Changing a nanobody against a four helix bundle protein, one residue at a time

The target is a four helix bundle protein: MKEIIKNRTKKFASDCWKLCSKFPISREYNAYCNQLIRCSSSVGANYRAACRAKSTADFINKLKIVEEEADESMYFLELFSEITDKEKIEINRLHKEVNEILSIIVSSIKTIRSRTQKS

The starting nanobody, numbered sequentially along its chain: QLQLVESGGGLVQAGGSMRLSCAASGTIDDYLMGWHRQAPGKQRELVARILADVTAADDSVKGRFTISRDNTKNTVYLQMNSLKVEDTAVYYCAALDLGDSDRSGDWDYWGQGTQVTVSS

Folding the sequences together gives this model.
Amino acid sequence: MKEIIKNRTKKFASDCWKLCSKFPISREYNAYCNQLIRCSSSVGANYRAACRAKSTADFINKLKIVEEEADESMYFLELFSEITDKEKIEINRLHKEVNEILSIIVSSIKTIRSRTQKS
Amino acid sequence: QLQLVESGGGLVQAGGSMRLSCAASGTIDDYLMGWHRQAPGKQRELVARILADVTAADDSVKGRFTISRDNTKNTVYLQMNSLKVEDTAVYYCAALDLGDSDRSGDWDYWGQGTQVTVSS
């Protein structure tokens, strides 16, 4: 499972970079592209950091960052879907992919919290 | 703290070529890198950007300008061909830290700029 998610999050980030390369360079698009590139890259980077966590608390903290960055990636993909008619199929595919990643991360946090609920 | 230093600007005749360099004080592997320019009386605008091997360029320079990077030298380049008088500007190198949680979309680090003047 961890290796599958590492690969999916890396692929997601790469695909978001490629998506942004297809949009015109303009002041409005550039800011949204910068934000999507940043948060989509952070999903995978923080997931990899979570896999190397030294404690349960550290692991949960890293997964919460992954959750936040995945949700923000969905937000910017939704914005792109509203401001352009281009690349609709790819935007929707990436939105679905990061939503699935987000669901996995949320479920992982819930499972770990139920196992570690003490005192 | 990443520091960026541009070089390679100067005077060139229309139709000519020029290559700008942006030397970084550290590794640029985890940065989105970009070249911007500011012409007299205009706002600074993005010209081209690169992350890993994925590039994009403004339509006004597409096919004429090529952004590239050499990670072993922590350097980003802008190859400018078929230069026009309207390409006259101060050119700035910028970096966006992919690990930063800043949500503004602003570039994090900027160089001092290098002047490019294209004469007819």

Every structure and binding outcome here is computed rather than measured.

The binder bearing D to I at position 58, in CDR2, is predicted to stick to the target worse than the starting design. D58 rests against target I25. Isoleucine might seem a natural partner for that nonpolar residue, but the mutant cannot be placed reliably on the target, so contacts do not explain the loss.

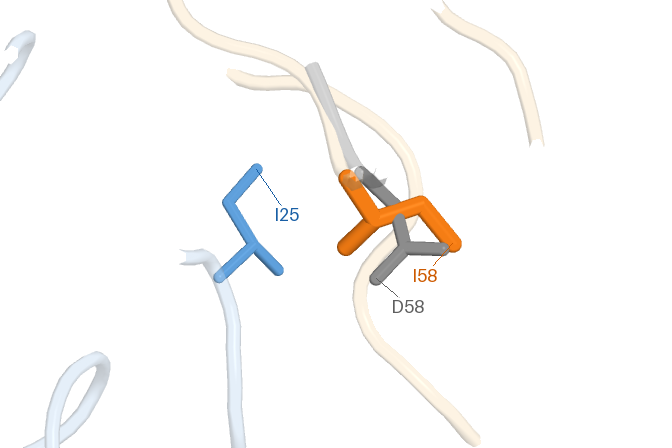
D to I at position 58, overlaid on the earlier pose near target I25, with the old side chain gray, the new one orange and target residues blue. These views use one predicted model apiece and draw its polar contacts as dashes; the text counts only contacts that most of the models share.

With S to W at position 101, in CDR3, predicted binding is diminished. S101 only grazes target R38, and the mutant has no dependable binding geometry. The large indole ring may be hard to accommodate in this loop.

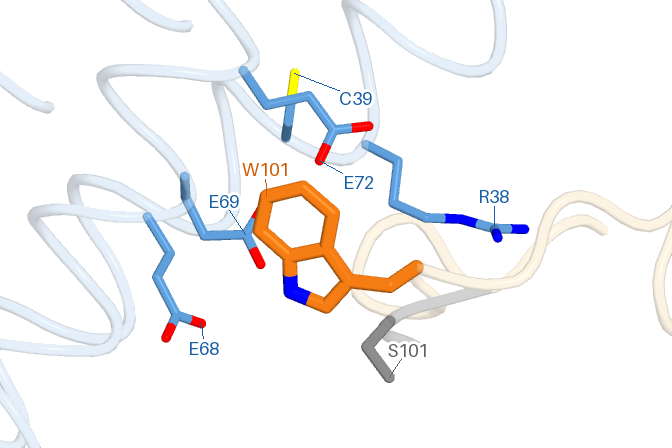
S to W at position 101, overlaid on the earlier pose, with target R38, C39, E68, E69 and E72.

After G to T at position 105, in CDR3, the binder shows a predicted loss in affinity. The backbone of G105 hydrogen-bonds to target N34. The mutant's placement is uncertain, but threonine branches close to the backbone and may disturb the shape that this bond needs.

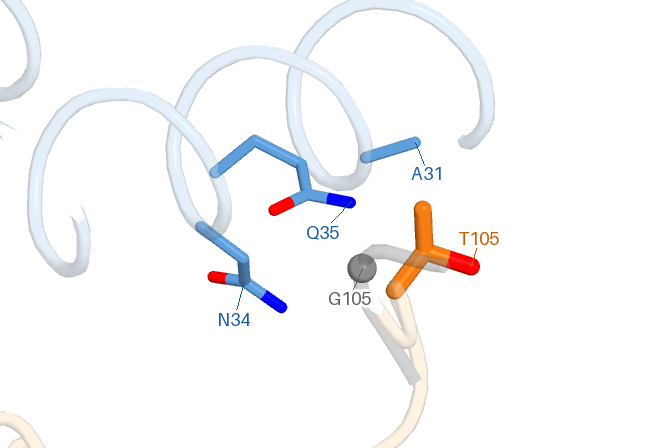
G to T at position 105, with target A31, N34 and Q35.

For R to S at position 49, in CDR2, the computed effect on binding is unfavorable. R49 hydrogen-bonds to the backbone of target C20. Serine is probably too short to reach that far, and no clear docking emerges for it.

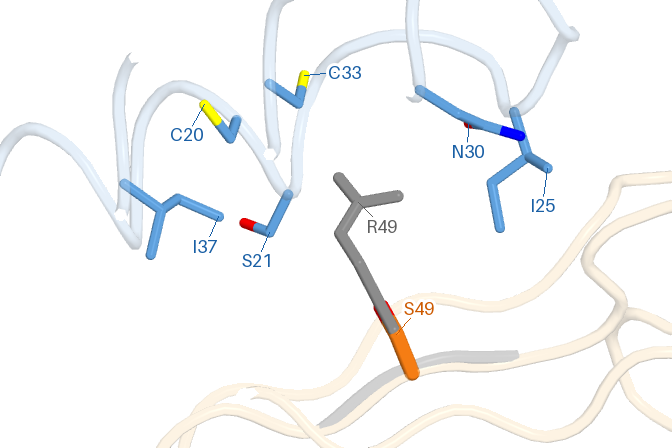
R to S at position 49, overlaid on the earlier pose, with target C20 and nearby residues.

The predicted affinity conferred by R to L at position 49 trails that of the working design, still the starting sequence. The complex is again uncertain. Leucine offers more bulk than serine, but its side chain cannot donate a hydrogen bond to target C20.

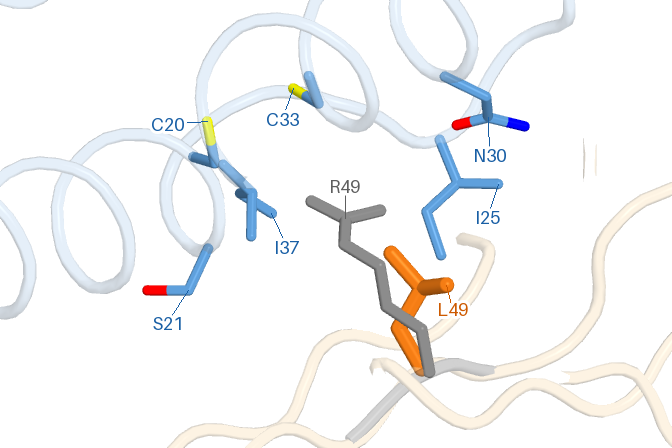
R to L at position 49, overlaid on the earlier pose, with target C20 and nearby residues.

Changing R to H at position 103, in CDR3, is expected to improve binding. Both residues lie against target E72 and hydrogen-bond through their backbone to target Q35, but histidine adds a hydrogen bond to E72. Its compact ring may position a donor better than the long, flexible arginine does. H103 joins the working design.

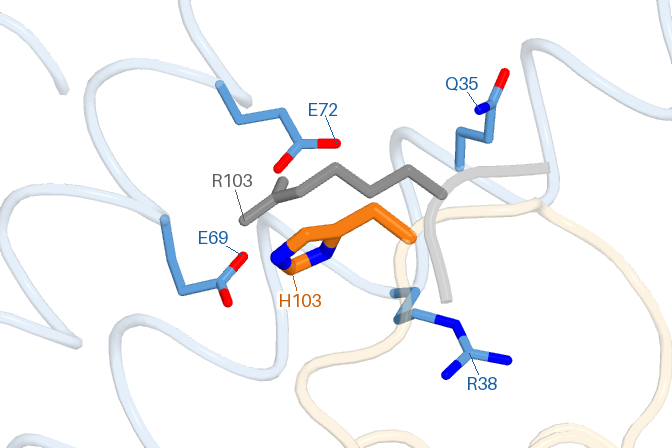
R to H at position 103, with target Q35, R38, E69 and E72.

The binder bearing R to W at position 49 is predicted to hold the target far worse than the working design, and it yields no trustworthy complex. Small, aliphatic and aromatic replacements all lose here, which suggests that the bond to target C20 needs arginine's combination of reach and hydrogen-bond donors.

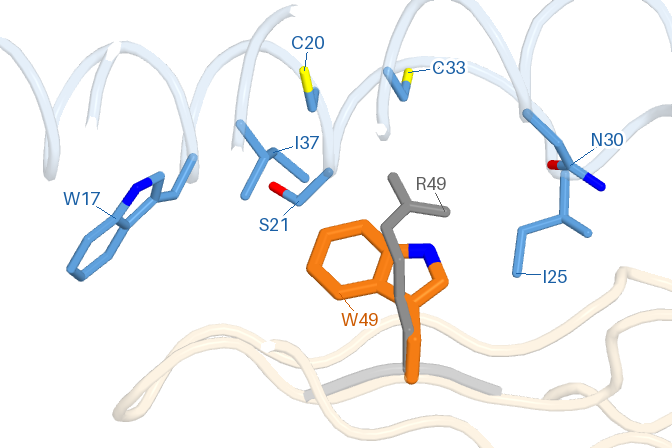
R to W at position 49, overlaid on the earlier pose, with target W17, C20 and nearby residues.

With T to L at position 55, in CDR2, modelled binding is weakened. T55 only skims target S21, and leucine is similarly peripheral to target W17 and S21. Such faint contacts leave the loss unexplained.

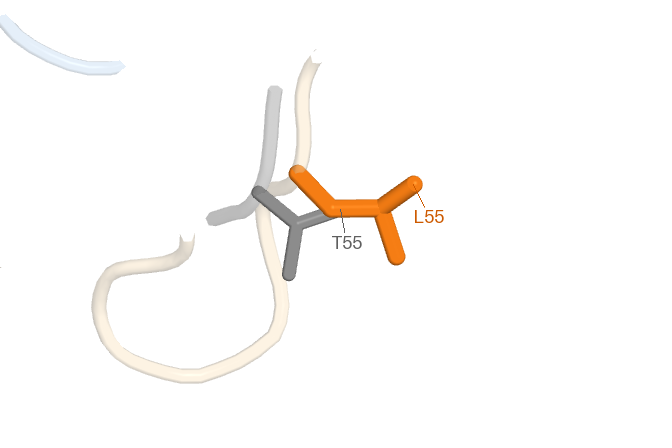
T to L at position 55, with no target residue close enough to draw.

After D to R at position 108, in CDR3, the binder shows a large loss in predicted affinity. D108 forms a salt bridge with target R38. Reversing the charge removes that attraction and probably sets two positive groups against each other, although the mutant's bound arrangement is unresolved.

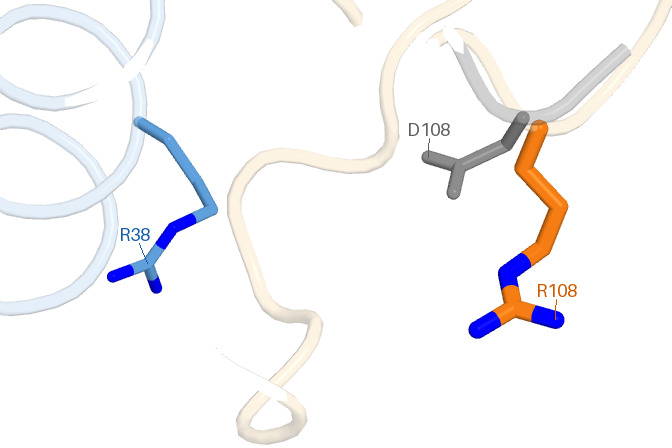
D to R at position 108, with target R38.

For D to S at position 100, in CDR3, the computed effect on binding is favorable. Neither residue does more than brush target R38, but the backbone of binder S104 gains a hydrogen bond to that arginine. The benefit may therefore be indirect, coming from how the loop settles. S100 is carried forward.

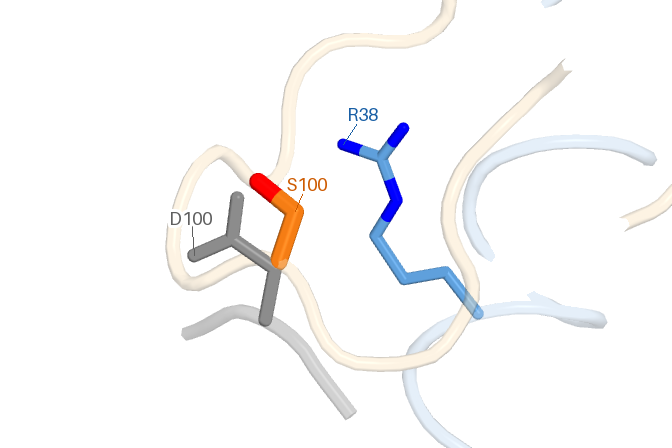
D to S at position 100, with target R38.

The predicted affinity conferred by L to F at position 51, in CDR2, falls far below that of the working design. L51 sits against target W17, whereas the mutant finds no convincing fit. Two aromatic rings can pair well, but this spot may lack room for the broader, stiffer phenylalanine.

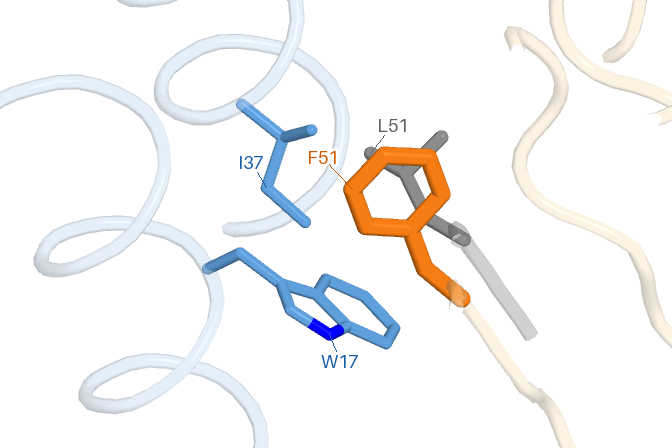
L to F at position 51, with target W17 and I37.

Changing L to E at position 96, in CDR3, is expected to compromise binding severely. L96 nestles against target N34 and R38. Glutamate could in principle pair with the arginine, yet no reliable complex results. A likely reason is the cost of burying a charge where a nonpolar side chain fits.

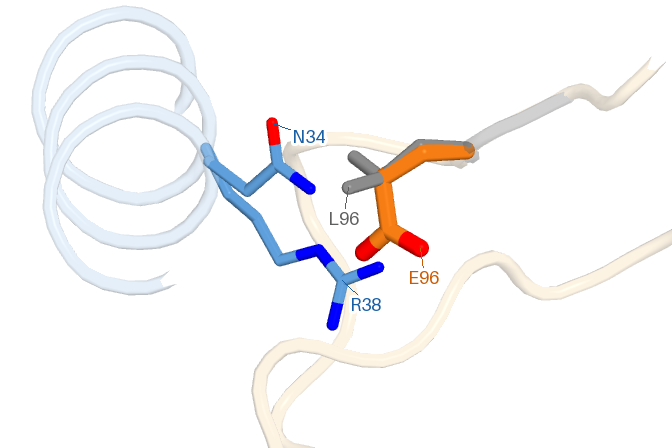
L to E at position 96, overlaid on the earlier pose, with target N34 and R38.

The binder bearing W to L at position 107, in CDR3, is predicted to stick far worse than the working design. W107 leans on target N34, while the mutant's contacts cannot be assigned with confidence. The broad ring may cover the target, brace the binder's own loop, or both.

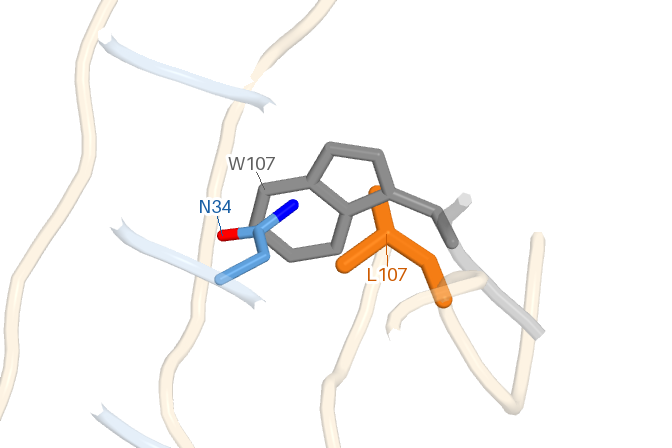
W to L at position 107, with target N34.

With G to Y at position 99, in CDR3, predicted binding is enhanced. Glycine makes no lasting contact, whereas tyrosine lies across target S41, S42 and A45. These small helix residues plausibly leave a shallow surface that suits a flat ring. Although binder L98 loses its contact with target I37, Y99 enters the working design.

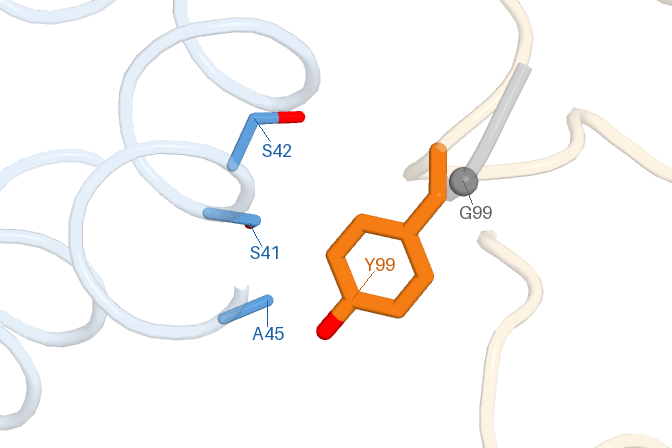
G to Y at position 99, with target S41, S42 and A45.

After V to S at position 54, in CDR2, the binder shows a steep drop in computed affinity. V54 presses against target W17 and K18, while serine only grazes them and S21. Binder Q43 also loses its packing against target R27, as does binder Y99 against target S42. The target's indole ring and lysine carbon chain seem to need a nonpolar partner.

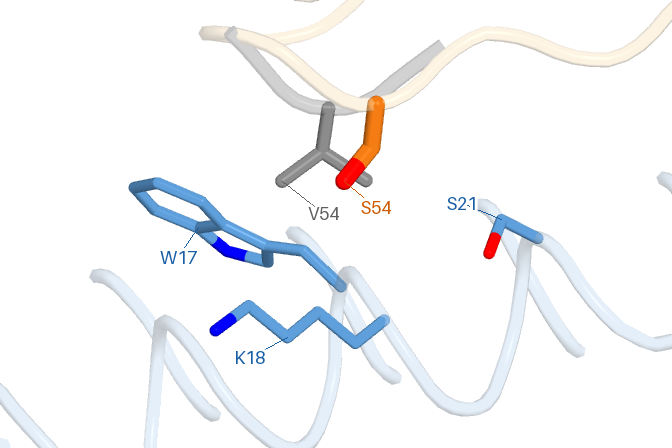
V to S at position 54, with target W17, K18 and S21.

For D to Y at position 106, in CDR3, the computed effect on binding is roughly neutral. Both side chains have only marginal contact with target R38, which may be why such different chemistry matters so little. The working design keeps D106.

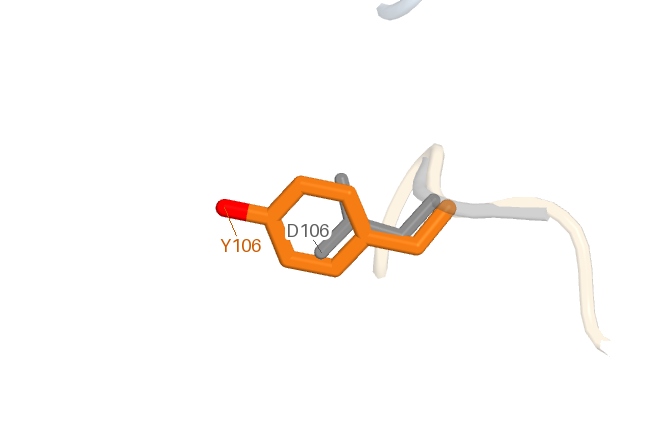
D to Y at position 106, with no target residue close enough to draw.

The predicted affinity conferred by L to I at position 98, in CDR3, exceeds that of the working design. L98 contacts target S41 and hydrogen-bonds through its backbone to target S42. Isoleucine gives up that bond but reaches target W17 and I37 as well as S41. Its different branching seems to suit this nonpolar patch, even though binder V54 loses contact with W17 and binder Y99 with S42. I98 is kept.

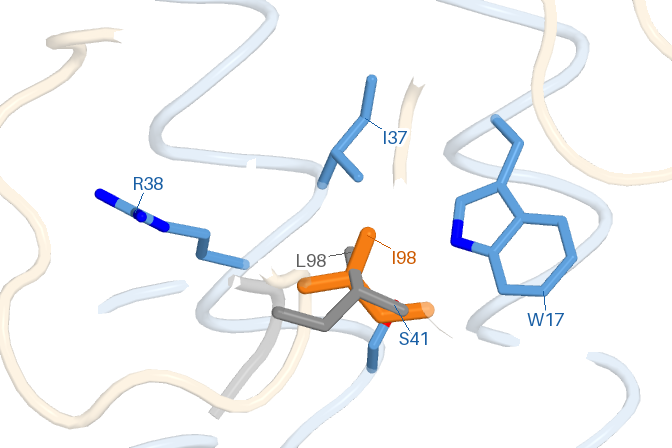
L to I at position 98, with target W17, I37, R38 and S41.

Changing A to D at position 56, in CDR2, is expected to compromise binding. A56 touches target S21, and aspartate also reaches target I25, while binder L32, R49 and L51 gain interactions with target W17. The added contacts do not account for the loss, which may reflect the cost of placing a charge beside nonpolar I25.

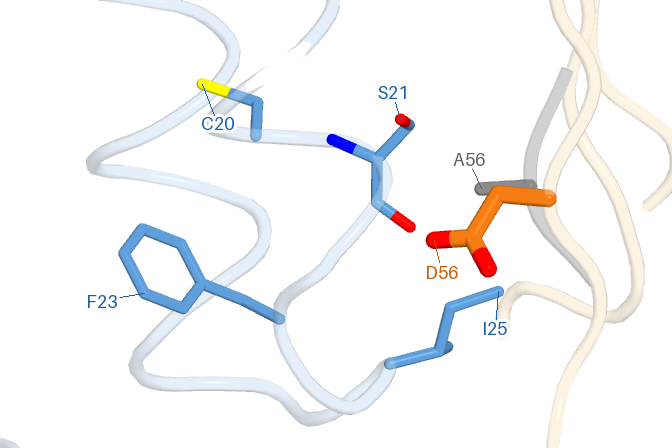
A to D at position 56, with target C20, S21, F23 and I25.

The binder bearing G to S at position 105 is predicted to stick about as well as the working design. Serine preserves the backbone hydrogen bond to target N34 and adds contact with target A31 and Q35, without evident benefit. Given the earlier loss with threonine, the site appears to tolerate a small, unbranched residue. G105 stays.

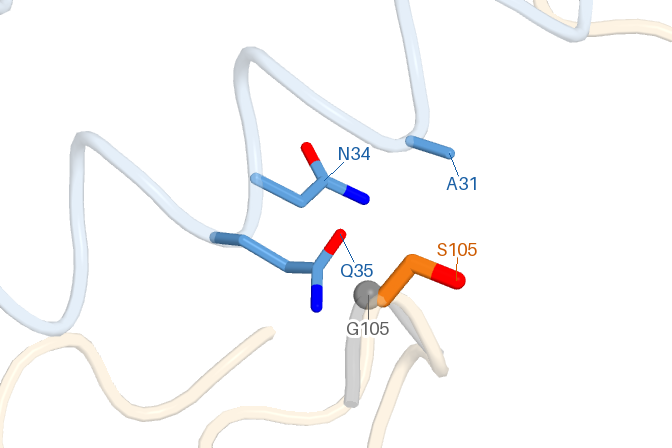
G to S at position 105, with target A31, N34 and Q35.

The best design of the series carries I98, Y99, S100 and H103, and is predicted to bind far better than the start: QLQLVESGGGLVQAGGSMRLSCAASGTIDDYLMGWHRQAPGKQRELVARILADVTAADDSVKGRFTISRDNTKNTVYLQMNSLKVEDTAVYYCAALDIYSSDHSGDWDYWGQGTQVTVSS

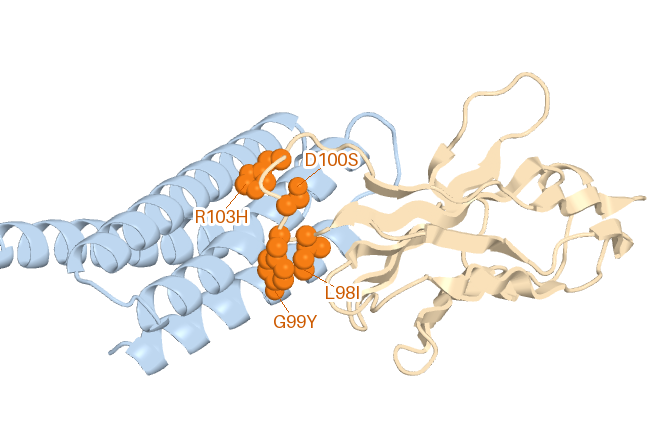
The final complex, with the target pale blue, the binder pale orange and the side chains that differ from the start as orange spheres.

The predictions favor a binder whose CDR3 surrounds target R38, with an acidic side chain at 108, a nonpolar leucine at 96, and backbone hydrogen bonds from D97 and D102. They favor histidine at 103, which in the final complex hydrogen-bonds to target E69 and E72, isoleucine at 98 against target W17 and I37, and tyrosine at 99 over target S41 and A45. Serine is preferred to aspartate at 100, and glycine or serine suits 105. Tryptophan is favored at 107 even though it is not among the final contacts, perhaps as support for the loop.

In CDR2, the predictions favor arginine at 49 to reach the backbone of target C20, aliphatic residues at 51 and 54 against target W17 and K18, alanine at 56 beside target S21, and aspartate at 58 beside target I25. They argue against a positive charge at binder position 108, acidic residues at 56 or 96, larger aromatic residues at 51 or 101, leucine at 55, a small polar residue at 54, and branching at 105.